# Exploring a nanobody against CyaY, one mutation at a time

The target is the bacterial iron donor protein CyaY: MEAESQYFARAKEAFTRIEAAFDQIDVDVVDCERTTSDVITMLFLNGVKCVVNTQRPTQQIWVASNAQAWHFAWDESASKWLDPRREGSELFDTLTRIVVTNASLELEF

The starting nanobody, numbered sequentially along its chain: EVQLVESGGGLVQTGDSLRLSCAASGSTFGIYGMAWFRQAPGKQRELVARVIGSNVTDYADFAKVRFTISRDTAKQTVYLQMSSLRPEDTAVYYCAVKKRSIRYWGQGTQVTVSS

Predicted structure:
Amino acid sequence: MEAESQYFARAKEAFTRIEAAFDQIDVDVVDCERTTSDVITMLFLNGVKCVVNTQRPTQQIWVASNAQAWHFAWDESASKWLDPRREGSELFDTLTRIVVTNASLELEF
Amino acid sequence: EVQLVESGGGLVQTGDSLRLSCAASGSTFGIYGMAWFRQAPGKQRELVARVIGSNVTDYADFAKVRFTISRDTAKQTVYLQMSSLRPEDTAVYYCAVKKRSIRYWGQGTQVTVSS
């Protein structure tokens, strides 16, 4: 399906962008690992973990941290990954806040 | 540069235990993130377990109950204790160490679990 192919391309771009944000960050601040082909896991020195995974059946990117979860879907008009259930939270803004909270580090994704 | 030497792999039977070791040498000053990855034939390399700082650990779901990562900072060595081994655990196991954002890989040690 053409839509499924676009989903994989956009999800790959998002995962690459997330990984690249940590290229210059010491592992003793936060350790970002591609734990499987579909999962990125950030491990913070305070013991908190943030899990980012693809969810292919719904064509979403899911984020979970501190007993909270987001389900981001691609919004064509905004050209962004948004979660309407979370007042339109945007994927990268959400990850920025998680990293600030757990590592006191402002990353640009 | 950091060199990594894995040991402890081998051929074992279902239900057996193995302890993998990985010794780091060379420019090893500072704190490393230490990890074990594995790669089975025809599959992508995947994280098994990692440790950052002195004892902050993370495990893949398949490893969470059966495997334990630990480090000996004085010896600059990381261990993976594997128990209740299953044929699906058959893979090359790689030690990995991070210094800042740079990752160094060992050559790998084969673990083969027969039924």

All structures and binding changes described here are a computer model's predictions, and none has been observed experimentally.

## 1. What does I52H do in CDR2?

I52H makes predicted binding much weaker. The nanobody's Ile52 rests against the target's Asp31, Leu43 and Leu45, while the histidine variant has no reliable docked structure. A polar ring probably suits the two leucines less well than a branched hydrocarbon does.

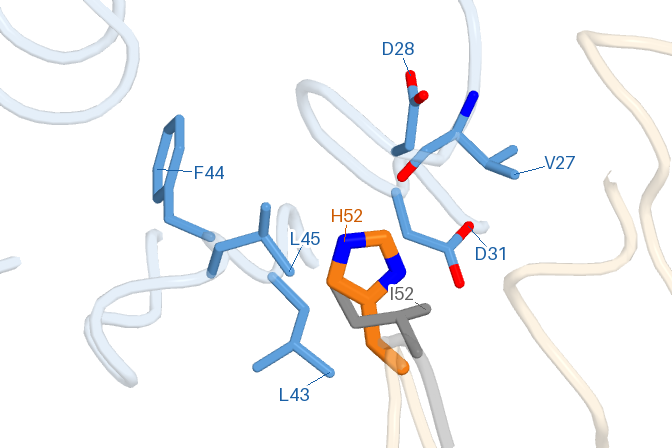
I52H near target Asp31, Leu43 and Leu45, with the old side chain gray, the new one orange and target residues blue. The close-ups each come from a single predicted structure, whose polar contacts are dashed; the text counts only contacts that most of the models share.

## 2. How does F29S in CDR1 fare?

F29S is predicted to stabilize the complex, and it becomes the reference. Neither side chain touches CyaY consistently, so the effect is presumably indirect, perhaps through loop shape. Elsewhere, the nanobody's Ile52 reaches target Phe44, Gly53 hydrogen-bonds through its backbone to target Asp28, and Ser101 bonds to the backbone of target Ile25.

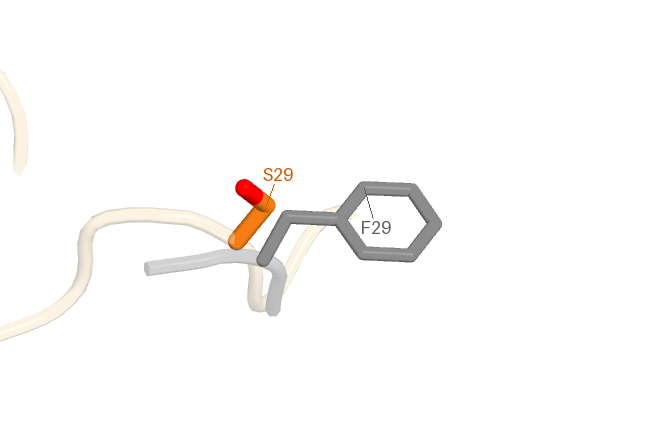
F29S, with the old binder overlaid on the new pose and no target residue close enough to draw.

## 3. What happens with I52V?

With I52V, the nanobody is a far poorer predicted binder. Ile52 in CDR2 now contacts the target's Asp31, Leu43, Phe44 and Leu45, but with valine the model cannot settle on a binding mode. Valine is also hydrophobic and just one carbon smaller, which suggests that reach matters alongside chemistry.

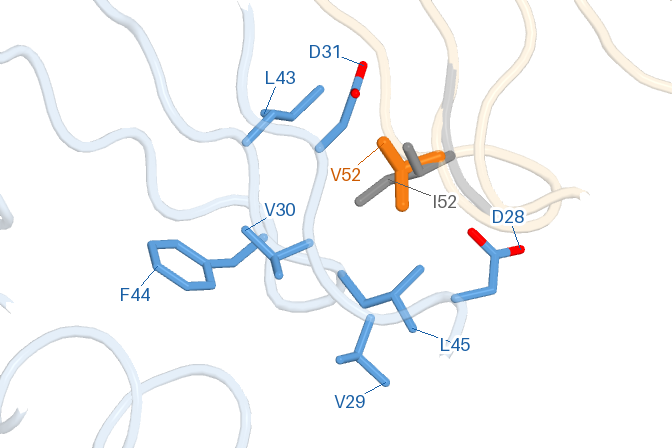
I52V beside target Asp31, Leu43, Phe44 and Leu45.

## 4. Where does R103G in CDR3 lead?

R103G is predicted to destabilize the complex severely. The nanobody's Arg103 forms a salt bridge with target Glu33, and the glycine variant cannot be placed with confidence. Glycine removes the positive charge and may also loosen the loop.

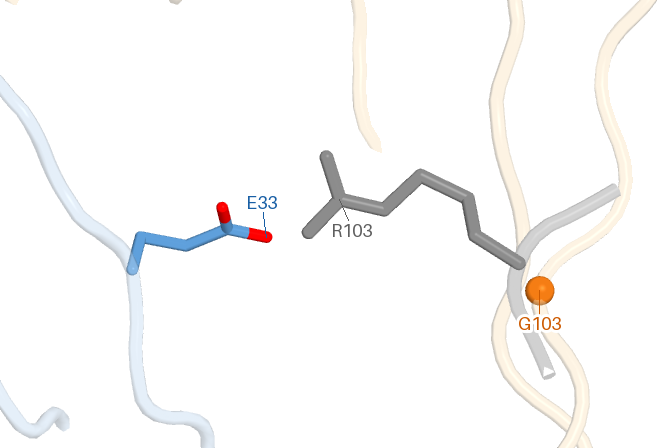
R103G overlaid on the earlier design's pose, with target Glu33.

## 5. What comes of Y32L in CDR1?

Y32L leaves predicted binding about the same, so the reference keeps tyrosine. The nanobody's Tyr32 hydrogen-bonds to the backbone of target Ile25 and lies against Asp28. Leucine cannot make that bond, and instead touches the target from Asp28 through Asp31 and at Leu45. The nanobody's Gly53 also loses its bond to Asp28. The broader packing may simply offset the lost hydrogen bonds.

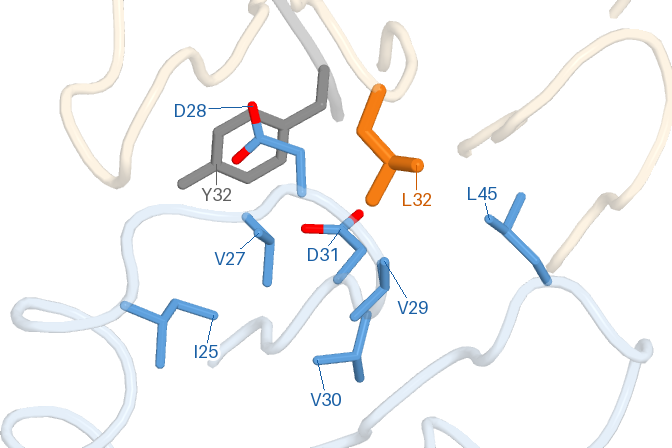
Y32L with target Ile25, Val27 through Asp31, and Leu45.

## 6. What is the effect of G53F in CDR2?

Predicted binding is far weaker with G53F. In the reference, the backbone of Gly53 hydrogen-bonds to target Asp28; with phenylalanine, no dependable complex emerges. The ring may crowd the site, or the loop may need a backbone shape that glycine adopts most easily.

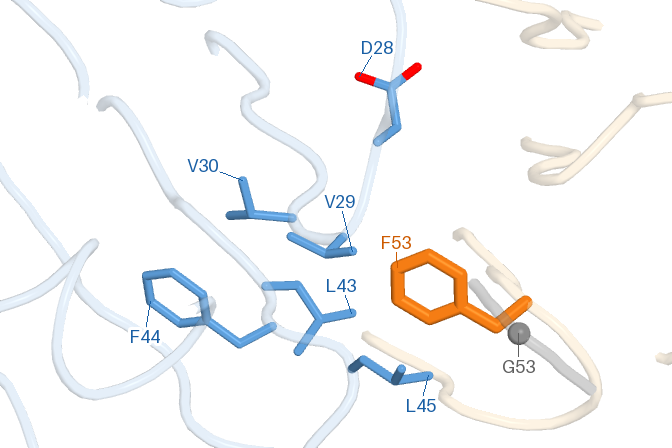
G53F near target Asp28, Val29, Val30 and Leu45.

## 7. What does D58N change in CDR2?

D58N yields a much poorer predicted binder. The nanobody's Asp58 lies against the target's Leu43 and Lys49 and forms a salt bridge with the lysine. Asparagine is nearly the same shape but neutral, and its variant docks only uncertainly, so the negative charge is probably what counts.

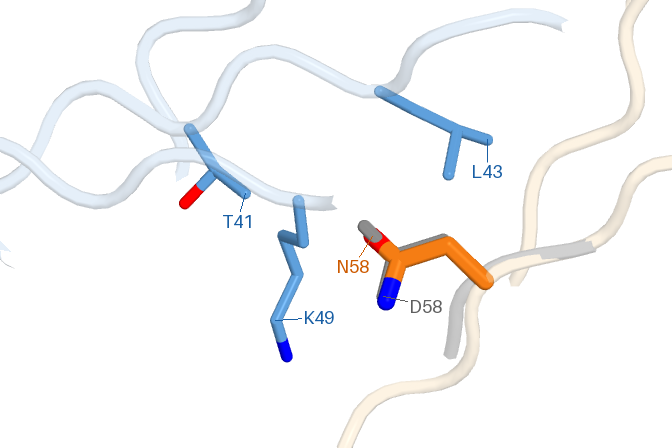
D58N with target Thr41, Leu43 and Lys49.

## 8. How does V56E play out in CDR2?

The model predicts that V56E greatly destabilizes the complex, and it offers no trustworthy arrangement of the two proteins. The nanobody's Val56 normally covers the target's Leu43 and Leu45. Glutamate would likely have to shed water there without gaining a charged partner.

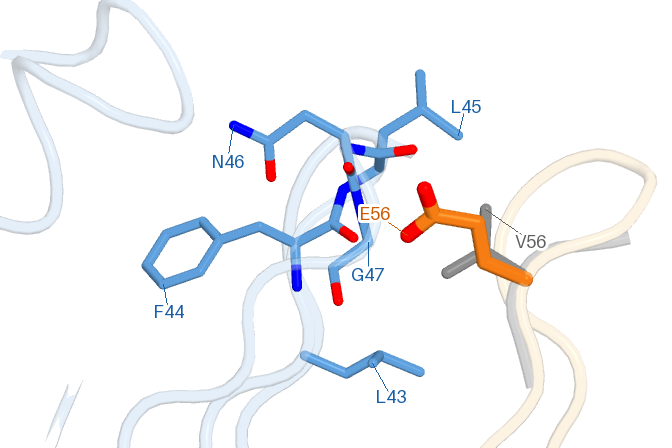
V56E overlaid on the earlier design's pose, near target Leu43 and Leu45.

## 9. What about G53V?

G53V weakens predicted binding, though less than phenylalanine does at this CDR2 position. Valine only grazes target Leu45, and glycine's bond to target Asp28 is gone.

The neighbors shift too. The nanobody's Tyr32 gains contact with target Asp31, Ser54 bonds to the Leu45 backbone, and Val56 trades Leu45 for target Gly47. Meanwhile, Ile52 leaves target Phe44, and Ser101 loses a bond to the backbone of target Asp23. The added side chain seems to nudge the loop out of its preferred seat.

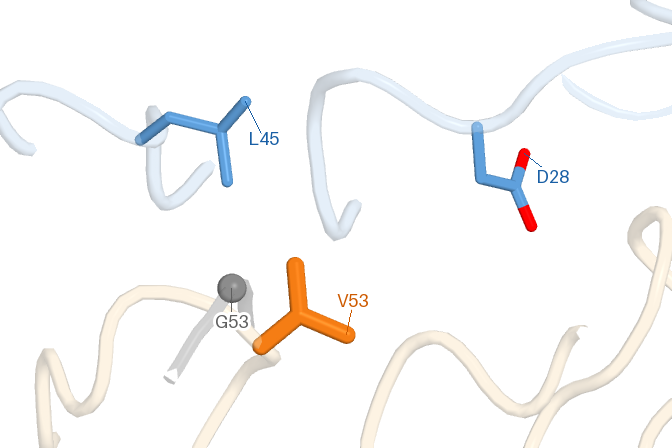
G53V with target Asp28 and Leu45.

## 10. How does I52H fare alongside Ser29?

On the current reference, I52H again gives much weaker predicted binding. Isoleucine's contacts with the target's Asp31, Leu43, Phe44 and Leu45 give way to an unresolved binding mode. Together with the valine result, this suggests that CDR2 needs both the shape and the hydrophobicity of isoleucine here.

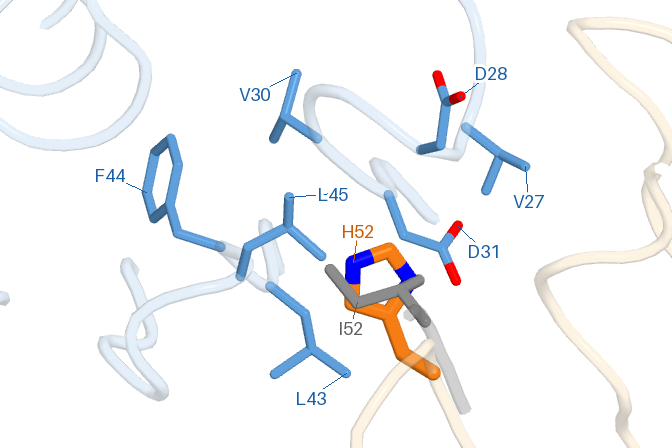
I52H near target Asp31, Leu43, Phe44 and Leu45.

## 11. What follows from G33D in CDR1?

The G33D variant is a far poorer predicted binder. The nanobody's Gly33 just brushes the target's Asp28 and Asp31, and with aspartate the docking becomes unreliable. Adding bulk and negative charge beside two acidic residues plausibly causes both crowding and repulsion.

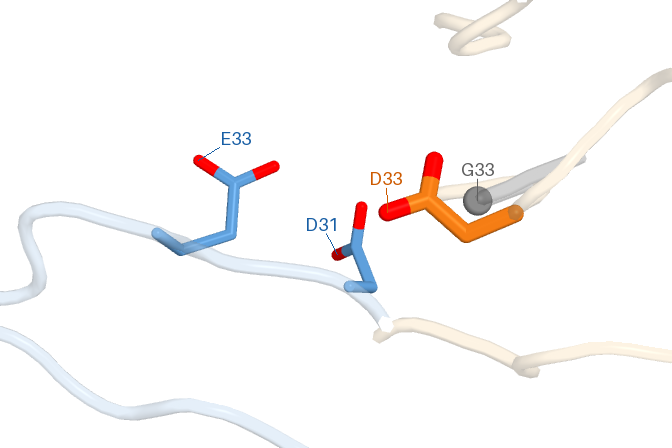
G33D overlaid on the earlier design's pose, with target Asp31 and Glu33.

## 12. What does R103P do in CDR3?

R103P sharply weakens predicted binding, and the model is unsure where the nanobody sits. Proline restricts the backbone whereas glycine frees it, yet the two fare alike. Both remove the salt bridge to target Glu33, making that loss the simplest shared explanation.

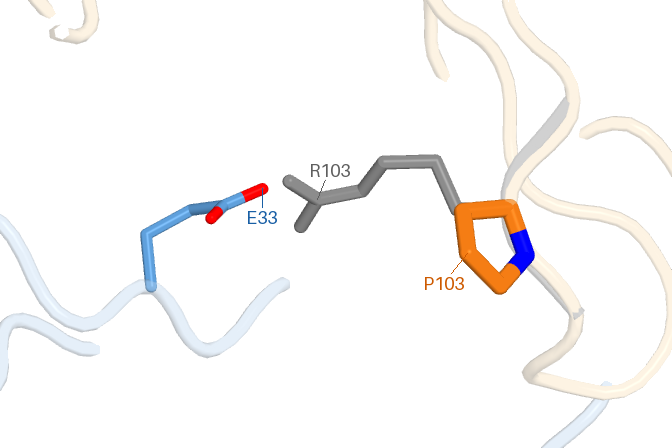
R103P overlaid on the earlier design's pose, with target Glu33.

## 13. How does the complex respond to G53D?

G53D is predicted to be strongly destabilizing, and no convincing pose is found. It puts a carboxylate where the nanobody's Gly53 bonds to target Asp28, so repulsion may contribute. But uncharged phenylalanine and valine also fall short, pointing to limited space or backbone shape as the common problem.

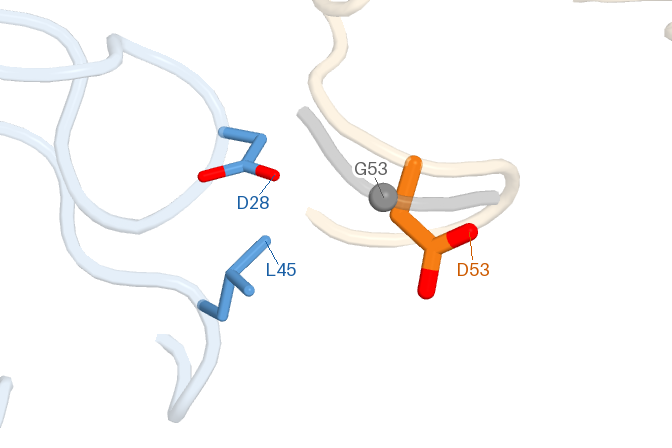
G53D beside target Asp28 and Leu45.

## 14. What happens with S101F in CDR3?

S101F makes predicted binding much stronger and joins F29S in the new reference. The nanobody's Ser101 hydrogen-bonds to the backbone of the target's Phe22, Asp23 and Ile25. Phenylalanine gives up those bonds and lies against target Gln24 and Asp26.

Elsewhere, the nanobody's Lys98 meets target Val27, Arg100 forms a backbone-to-backbone hydrogen bond with Val27, and framework Leu47 forms another with target Thr35. Lost are a bond from Arg50 to target Thr41 and the contacts of Ile52 with Phe44 and Gly53 with Asp28. The broad ring may help seat CDR3 along the target's loop, outweighing those losses.

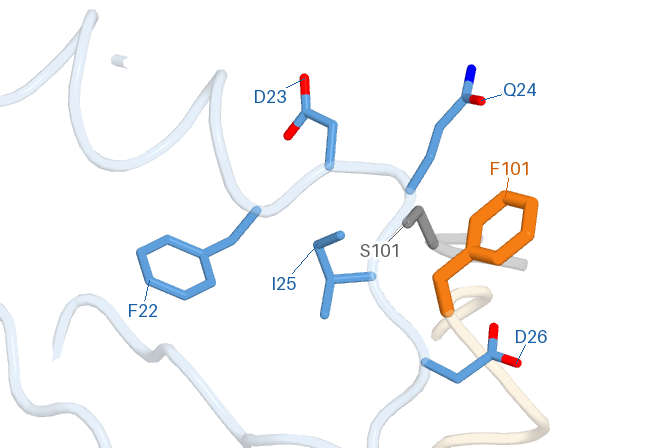
S101F along the target stretch from Phe22 to Asp26.

## 15. Where does Y32N in CDR1 lead?

Y32N produces a much poorer predicted binder. The nanobody's Tyr32 now spans the target's Val27 and Asp28, while asparagine reaches only Asp28. The backbone bonds from Leu47 and Arg100 disappear, as does Phe101's contact with target Asp26. New bonds from Arg50 to target Thr41 and from Lys98 to the backbone of target Cys32 do not compensate. Since leucine was tolerated on an earlier reference, hydrophobic bulk may matter more here than the aromatic ring itself.

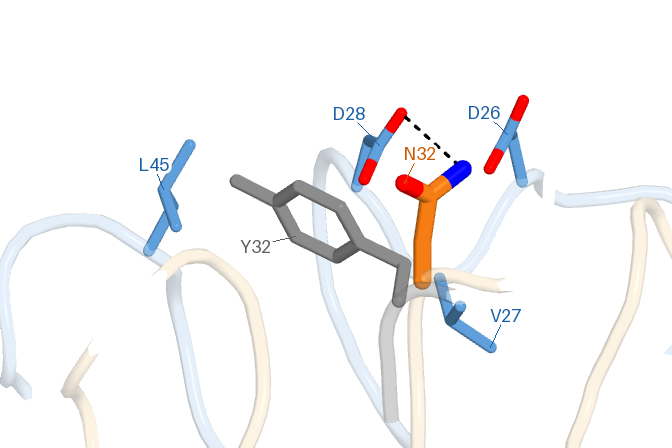
Y32N with target Asp26, Val27, Asp28 and Leu45.

## 16. What is the effect of F101L?

Predicted binding becomes far weaker with F101L. Where phenylalanine in CDR3 covers the target's Gln24 and Asp26, leucine touches Ile25 and Asp26. The nanobody's Arg50 regains its bond to Thr41 and Ile52 returns to Phe44, but Tyr32 and Lys98 leave target Val27, and Leu47 loses its bond to Thr35. Hydrophobicity alone seems insufficient, and the ring's flat shape may be important.

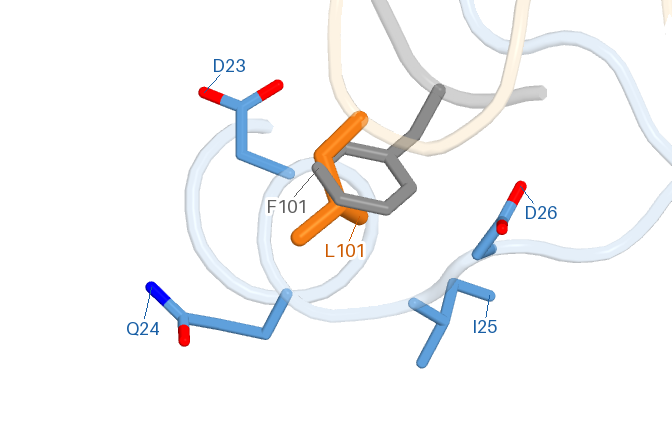
F101L along the target stretch from Asp23 to Asp26.

## 17. What comes of F101P?

F101P is predicted to destabilize the complex substantially. Proline replaces the ring's packing against target Gln24 and Asp26 with no lasting contact. The nanobody's Arg100 picks up target Ile25 and Arg50 bonds to Thr41, but Tyr32, Lys98 and Arg100 all lose interactions with target Val27. As with leucine, removing the aromatic ring appears to loosen the hold on that loop.

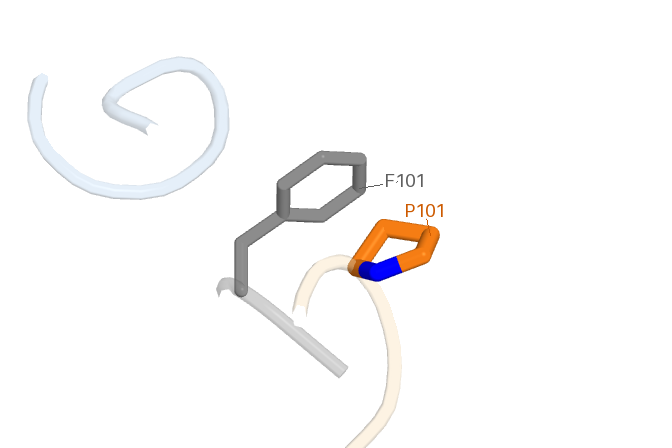
F101P, with the old binder overlaid on the new pose and no target residue close enough to draw.

## 18. How does Y59N in CDR2 fare?

Y59N gives much weaker predicted binding and no well-defined complex. The nanobody's Tyr59 makes only glancing contact with target Lys49, so the interface does not explain the size of the effect. Tyrosine may instead support the nanobody's own fold next to Asp58.

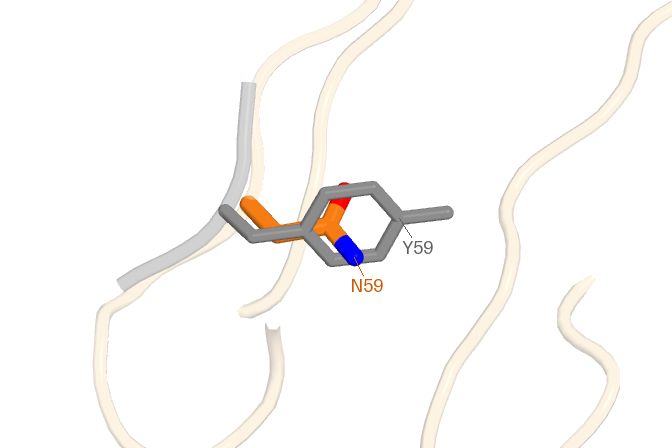
Y59N, with no target residue close enough to draw.

## What does CyaY want from a binder?

The best design carries F29S and S101F, and is a far better predicted binder than the starting nanobody, with a confidently modelled interface: EVQLVESGGGLVQTGDSLRLSCAASGSTSGIYGMAWFRQAPGKQRELVARVIGSNVTDYADFAKVRFTISRDTAKQTVYLQMSSLRPEDTAVYYCAVKKRFIRYWGQGTQVTVSS

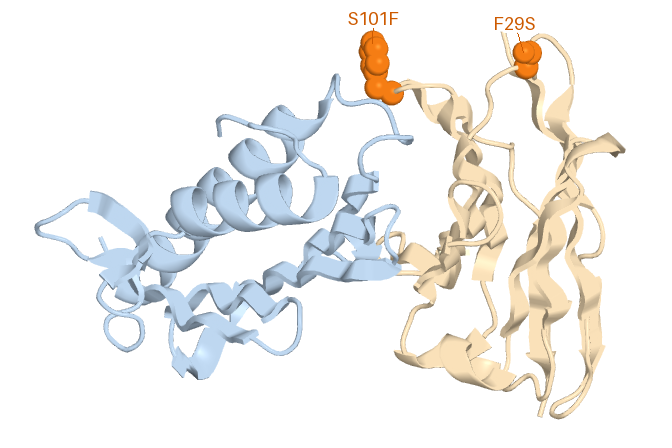
The final complex, with CyaY pale blue, the nanobody pale orange and the mutated side chains as orange spheres.

The predictions favor complementary charges. The nanobody's Arg50 and Lys98 pair with target Asp31, Lys98 and Arg103 with Glu33, and Arg100 with Asp26, while its acidic Asp58 meets target Lys49. Among these, only Arg103 and Asp58 were mutated, and neither tolerates the neutral replacements tried.

They also favor well-fitted hydrophobic side chains: Ile52 against target Leu43 and Leu45, Val56 against Leu43, a bulky residue such as Tyr32 by target Val27 and Asp28, and aromatic Phe101 over target Gln24 and Asp26. Backbone bonds from the nanobody's Leu47 to target Thr35 and from Arg100 to Val27 complete the fit.

Away from the main contacts, the model prefers that the nanobody keep Ser29, Gly33, Gly53 and Tyr59. It disfavors adding acids near the target's aspartates, putting polar groups on its leucine patch, and shrinking the side chain at nanobody position 52 or 101.